# Design review: a nanobody against the KMT5A-like methyltransferase of Dysidea avara

This site on the KMT5A-like N-lysine methyltransferase of Dysidea avara is built mostly from loops, with aromatic rings and prolines set among lysines and acidic residues. A binder has to cover the nonpolar surfaces while leaving the nearby polar groups a partner or access to water.

The target sequence is: MMNTRGAKRSVSASSRSVMNLKREGYKSQSTLPQASRRSGRKCRSMLEKEKLDQWKEKVRLQENLPGLKVVEFEEKGRGVVSSYFIPRGSYVCEYCGKLLTREKALLKEREYESDATVGCYMYYFAFRGEKYCVDATEEDGTLGRLINHSRTFANLKSQGIEVDETPHLIFYATRDIKPEEELLYDYGDRSTASLRVHPWLKS

The starting binder is a 116-residue nanobody: QVQLQESGGGLVQAGGSLRLSCVASGRISSSTQMVWFRQAPGKERKFVAAIYSSITNYAESVKGRFTISRDNAKNTVHLQMNSLKPEDTAVYYCHSLNLLNGDQYWGKGTQVTVSS

Predicted structure:
Amino acid sequence: MMNTRGAKRSVSASSRSVMNLKREGYKSQSTLPQASRRSGRKCRSMLEKEKLDQWKEKVRLQENLPGLKVVEFEEKGRGVVSSYFIPRGSYVCEYCGKLLTREKALLKEREYESDATVGCYMYYFAFRGEKYCVDATEEDGTLGRLINHSRTFANLKSQGIEVDETPHLIFYATRDIKPEEELLYDYGDRSTASLRVHPWLKS
Amino acid sequence: QVQLQESGGGLVQAGGSLRLSCVASGRISSSTQMVWFRQAPGKERKFVAAIYSSITNYAESVKGRFTISRDNAKNTVHLQMNSLKPEDTAVYYCHSLNLLNGDQYWGKGTQVTVSS
């Protein structure tokens, strides 16, 4: 048997030690309109809430989708693939790092620009009307920062969710993903500021 | 707590056919992917075929020869193996993965031996 317990293969064990740090500058505010309710929408709305609650628990446990693995590509370095088929809409993993307000992140990015050895791992996003960034510049053993770019072949999209009053950034599948297919997202989703620093992301 | 039991393995001549079955002891949810893997002696376990709802995926080496199907009423997954080749010789394992909660279960495996 591959699993000693027969339940879960845990790639995320190494990531649990880092990810629930208190986040500087976070404000929790809901901007979503109140949902209209009909019999069919009520059932669908309950299913969506159950899905979101499951995703929040995966974030709390730092639990990736089972079967994610790091692969070394000959000319582009590391990437992430899945051993399993991933249906569209599935939770995949979190983009882990230090949560900053947008203002603090812009200052930090200026520091990084002065050091040519530092890659770009700043993921800007908006959540409930506030602007944040996850700074994954420091390697922390998690997989989100290892996912490569493609505008044309992207199969993941990010989404902000709130877990224990803190915004988190997760990836979900935007289409079906075949076993051994590389996970890819469009780095332009991270912001216009990322495009100015890395003009190749426009291609 | 799901137990998976494979059956239908055996010895067959090249070009022949076998049908593997995997019976689950508990309900298989709609979020559960059922997968066949195989393992030849001294090699790592390799993906063969998967079914999730009505969506199927196959390893390139078996595409067009093998067909995975599911009978939800019987909690059973089948692997129809046609045009068998000696390189298909392996222990075949049934595997379930619930994509929402990560629960995984493995069967004990069933031996398939294809003689030339």

Numbering is sequential along each chain and follows no antibody scheme. Nothing here is measured; all structures and binding effects are computational predictions. Each trial makes one replacement in the baseline, the best design so far.

## The contacts around target Tyr84 and Phe85

Trial 1 makes the replacement N57L in CDR2, which would seem to leave predicted affinity for the target lower. Binder Asn57 rests against target Phe85 and Pro179. Leucine looks a natural partner for those rings, but the variant has no reliable modelled placement, so a mismatch in shape is only a guess. Asn57 stays.

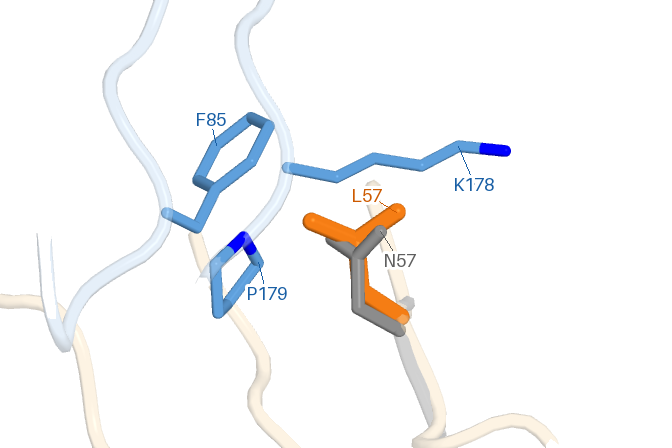
N57L beside target Phe85, Lys178 and Pro179, with the old side chain gray, the new one orange and target residues blue. Only one of the repeated predictions is pictured each time, with dashes for its possible hydrogen bonds; only those that persist from model to model count as bonds in the text.

In trial 2, Q104K in CDR3 pushes predicted binding sharply downward. Binder Gln104 hydrogen-bonds to target Tyr84 and touches Ala7, whereas the lysine variant cannot be placed with confidence. An amide can both donate and accept hydrogen bonds, and a charged group that only donates may be a poor substitute. The baseline keeps glutamine.

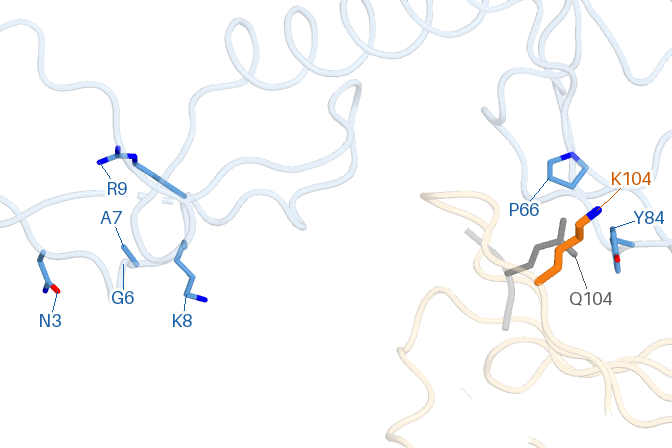
Q104K with target Pro66, Tyr84 and N-terminal residues including Ala7.

In the L97R variant of trial 3, predicted recognition of the target is far poorer than in the baseline. Leu97, in CDR3, lies against target Pro66 and Tyr84. Arginine yields no well-defined complex, plausibly because it brings a charge between largely nonpolar rings. Leucine is retained.

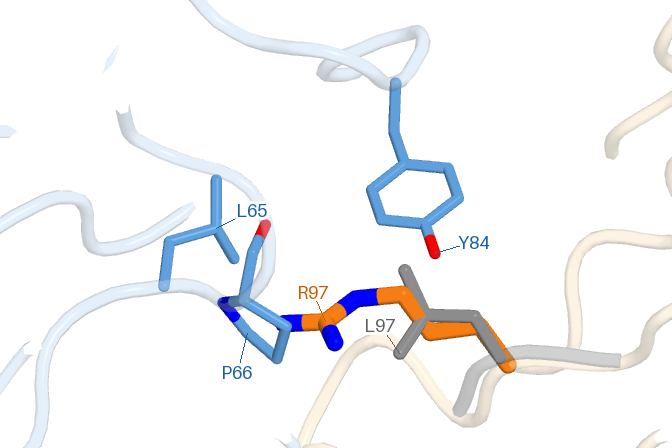
L97R with target Leu65, Pro66 and Tyr84.

The Y52W replacement in CDR2, trial 4, leaves computed affinity about where it was. Binder Tyr52 covers target Phe85 and Pro87; tryptophan keeps both contacts and reaches Asp176. The nanobody shifts, bringing its Gln33, Phe47 and Ala50 against target Tyr84, Glu180 and Phe85, respectively. The larger ring appears to fit, but the extra contacts bring no clear gain, and Tyr52 stays.

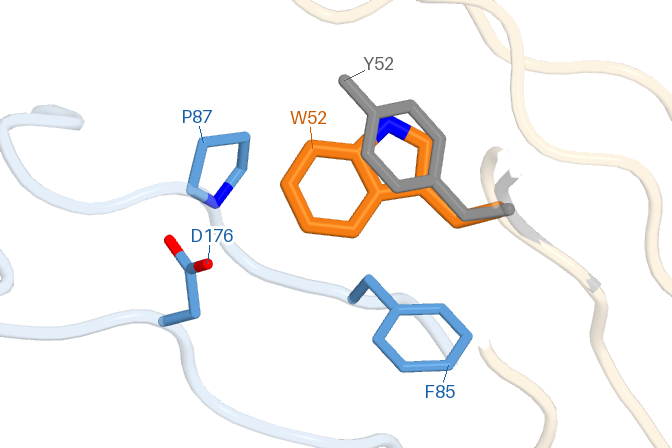
Y52W with target Phe85, Pro87 and Asp176.

Trial 5 moves one position along CDR2. With S53Q in place, the binder is predicted to underperform the baseline by a wide margin. Binder Ser53 has no persistent contact with the target, and the variant's position is uncertain, so contacts do not explain the loss. Serine is kept.

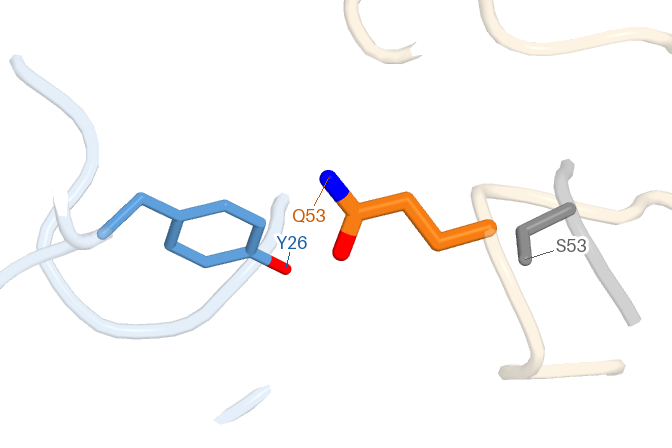
S53Q with target Tyr26.

With Q104R in trial 6, the modelled complex seems much more loosely bound, and the replacement is dropped. No dependable arrangement succeeds the one in which binder Gln104 meets target Ala7 and Tyr84. Since lysine and arginine fare alike, this spot probably disfavors long, positive side chains, perhaps because the target's nearby N-terminal segment is itself basic.

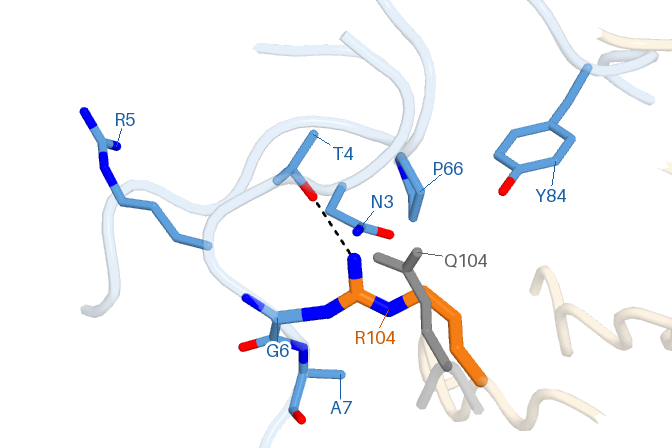
Q104R with target Pro66, Tyr84 and the stretch from Asn3 to Ala7.

Trial 7 introduces V35I in CDR1, and it would seem that predicted affinity ends up lower. Binder Val35 sits against target Tyr84, while the isoleucine variant has no settled binding geometry. Isoleucine adds only a methylene group, which suggests there is little spare room beside the ring. Valine remains.

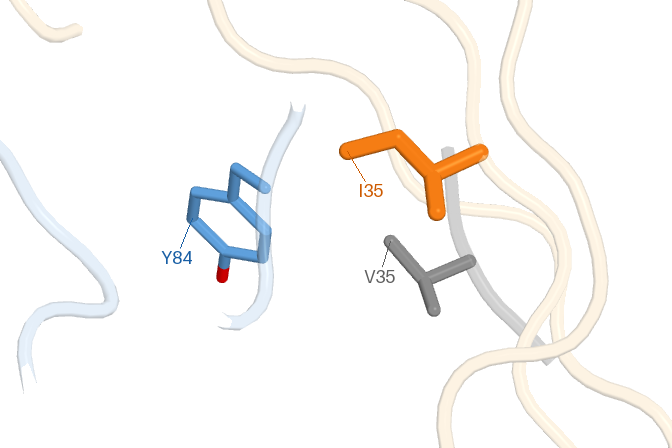
V35I with target Tyr84.

Trial 8 places Q33L in CDR1, which drives computed binding steeply downward. Binder Gln33 both leans on target Phe85 and hydrogen-bonds to its backbone. The variant gives no trustworthy placement, but leucine cannot make that bond and may leave a backbone group without a partner. The baseline is unchanged.

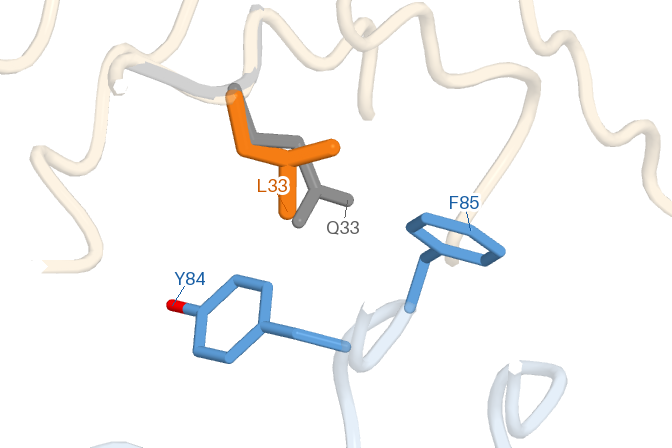
Q33L with target Tyr84 and Phe85.

## Target Pro87 and the surrounding binder loops

In trial 9, the L99M variant shows improved predicted recognition over the baseline. Leu99 in CDR3 contacts target Pro87, and methionine keeps that partner while the nanobody shifts its position. A flexible, unbranched side chain may settle more easily against the proline ring, though no new contact accounts for the gain. L99M enters the baseline.

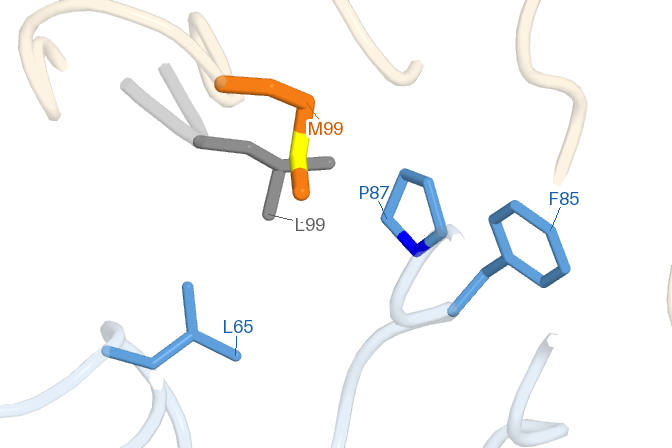
L99M with target Leu65, Phe85 and Pro87.

Trial 10 repeats S53Q, now alongside Met99, and the replacement compromises predicted affinity. As before, binder Ser53 has no lasting target partner and the glutamine variant cannot be located reliably. Losses in both backgrounds hint that the small residue supports the shape of CDR2, and it stays.

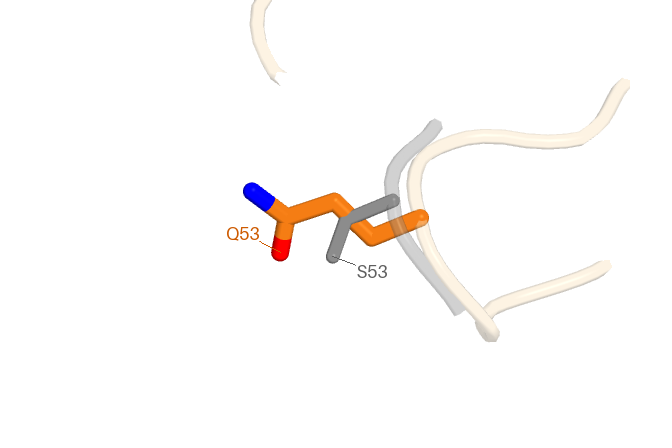
S53Q, with no target residue near enough to be drawn.

With L100R in CDR3, trial 11, the binder is expected to fall far short of the baseline. Binder Leu100 makes no consistent target contact at this stage, and the arginine variant's interface is unresolved. The contacts therefore leave the cause open. Leu100 is retained.

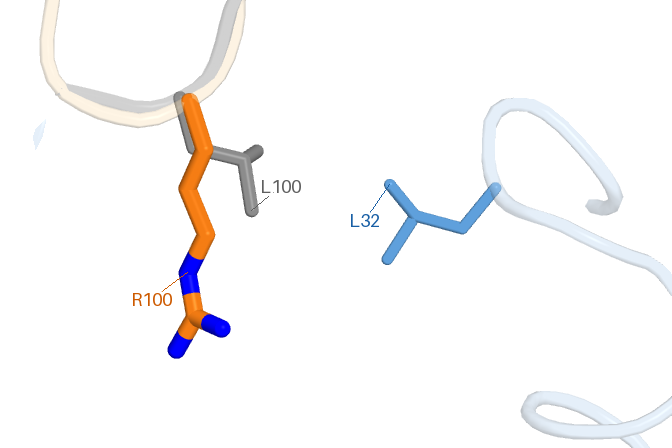
L100R with target Leu32.

With V35K in trial 12, the computed complex seems far more loosely bound. The contact between binder Val35 and target Tyr84 gives way to an ill-defined arrangement. Crowding would fit both this result and that for isoleucine, and the cost of burying a charge could explain the larger loss here. The replacement is discarded.

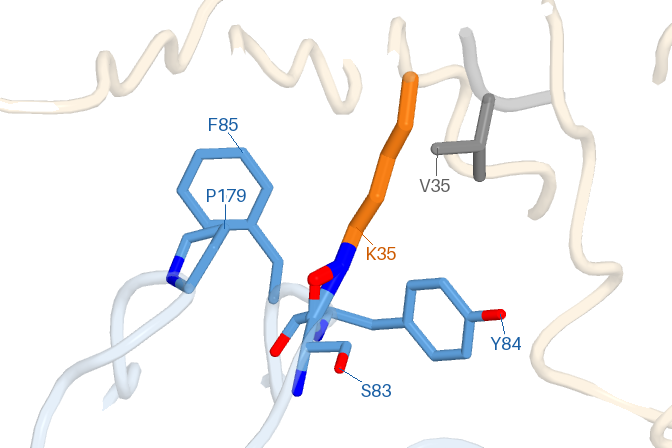
V35K with target Ser83, Tyr84, Phe85 and Pro179.

Trial 13 tests Y52F, which would seem to leave predicted affinity much lower. Phenylalanine retains the ring with which binder Tyr52 meets target Phe85 and Pro87, yet no convincing complex emerges. Tyrosine and the tolerated tryptophan are both larger and both carry a hydrogen-bond donor. Either feature may matter, although neither residue shows a hydrogen bond to the target. Tyrosine stays.

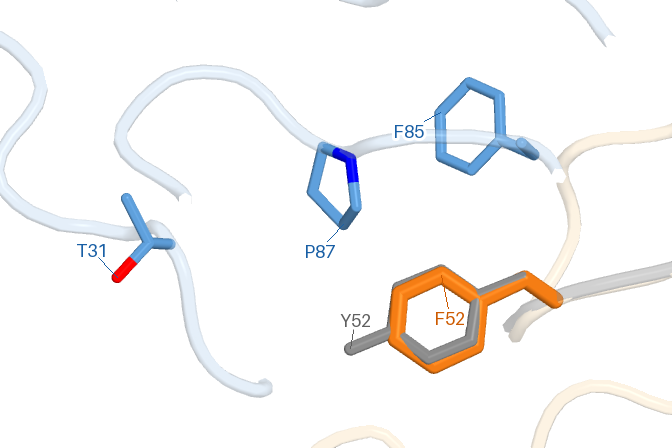
Y52F with target Thr31, Phe85 and Pro87.

## The surfaces near target Pro66, Pro179 and Phe85

In trial 14, G102F in CDR3 pushes predicted binding strongly upward. Binder Gly102 only grazes target Pro66, whereas phenylalanine lies against Lys58, Glu63, Asn64, Leu65, Pro66 and Tyr91. Binder Leu100 also gains a contact with target Gln54 and a backbone hydrogen bond to Lys58, and binder Asn57 regains its contact with target Phe85. The ring probably fills an unused hollow, burying nonpolar surface and steadying CDR3 against the adjoining helix. G102F joins L99M in the baseline.

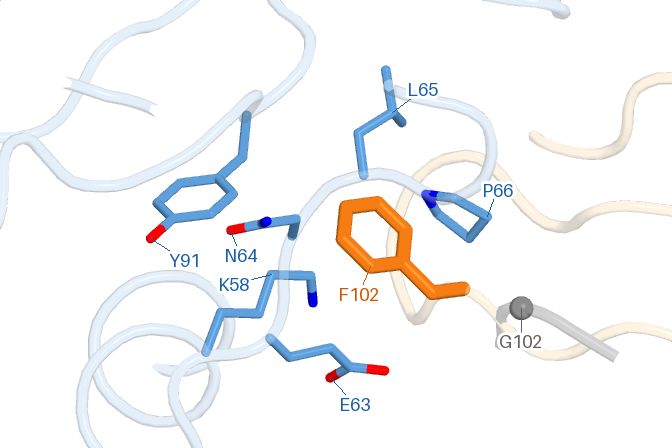
G102F with target Lys58, Glu63, Asn64, Leu65, Pro66 and Tyr91.

In the N57V variant of trial 15, modelled recognition improves over the baseline. Valine touches the same target residues as asparagine, Phe85 and Pro179. The nanobody moves, placing its framework Lys63 near target Lys178, a potentially repulsive pairing that does not cancel the gain. A compact nonpolar side chain may suit these rings better than the longer leucine, although leucine was tested in an earlier baseline. N57V is carried forward.

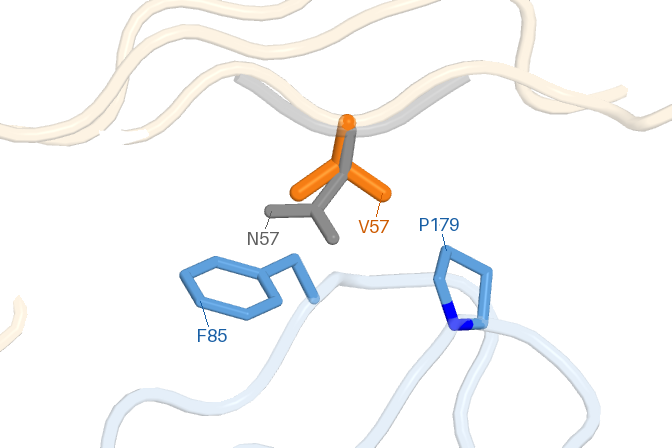
N57V with target Phe85 and Pro179.

The Q33R replacement in trial 16 severely compromises predicted affinity. Binder Gln33 still touches target Phe85 and bonds to its backbone, while the arginine variant finds no clear seat. Nonpolar leucine and charged arginine both lose heavily, which suggests that the amide's particular reach and bonding geometry matter. Glutamine is kept.

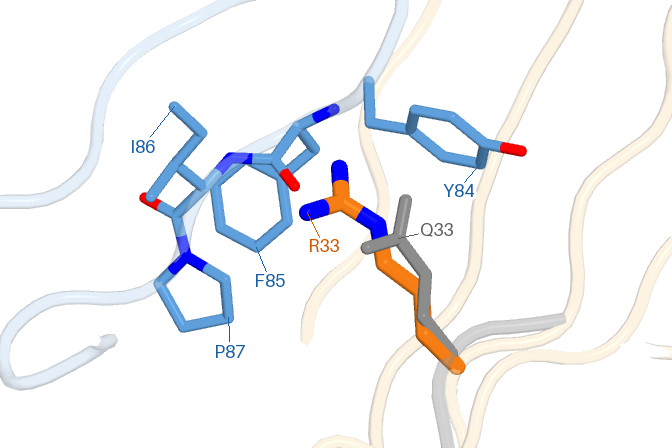
Q33R with target Tyr84, Phe85, Ile86 and Pro87.

## The assembled interface

The best design combines L99M, G102F and N57V. It is predicted to bind far better than the starting nanobody, and its interface is modelled with confidence.

Its sequence is: QVQLQESGGGLVQAGGSLRLSCVASGRISSSTQMVWFRQAPGKERKFVAAIYSSITVYAESVKGRFTISRDNAKNTVHLQMNSLKPEDTAVYYCHSLNMLNFDQYWGKGTQVTVSS

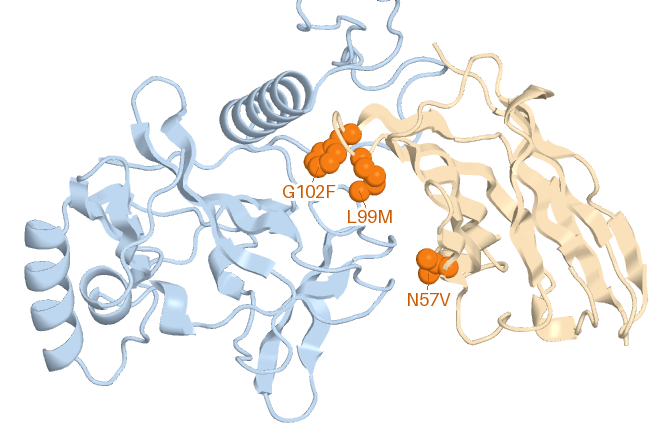
The whole final complex, with the target pale blue, the binder pale orange and the side chains from N57V, L99M and G102F as orange spheres.

## What this target wants from a binder

The predictions favor a binder that closely surrounds target Tyr84 and Phe85. Binder Val35, Phe37 and Leu97 give Tyr84 nonpolar packing, while His95 and Gln104 hydrogen-bond to it. Binder Tyr52, Ile55 and Val57 cover Phe85, and the neutral amide of Gln33 engages its backbone. Position 52 accepts tyrosine or tryptophan. Phe37, Ile55 and His95 are never varied, so their importance rests on contacts alone.

Around this center, the predictions favor flexible methionine at binder position 99 against target Pro87, and compact valine at 57 against target Phe85 and Pro179. The largest gain comes from an aromatic ring at binder position 102, beside target Pro66 and Tyr91.

They disfavor the positive side chains tried at binder positions 33, 35, 97, 100 and 104, extra bulk at 35 and 53, leucine at 33 or 57, and phenylalanine at 52. Added hydrophobicity appears to help only where its shape fits and the existing hydrogen bonds to the target's central loop survive.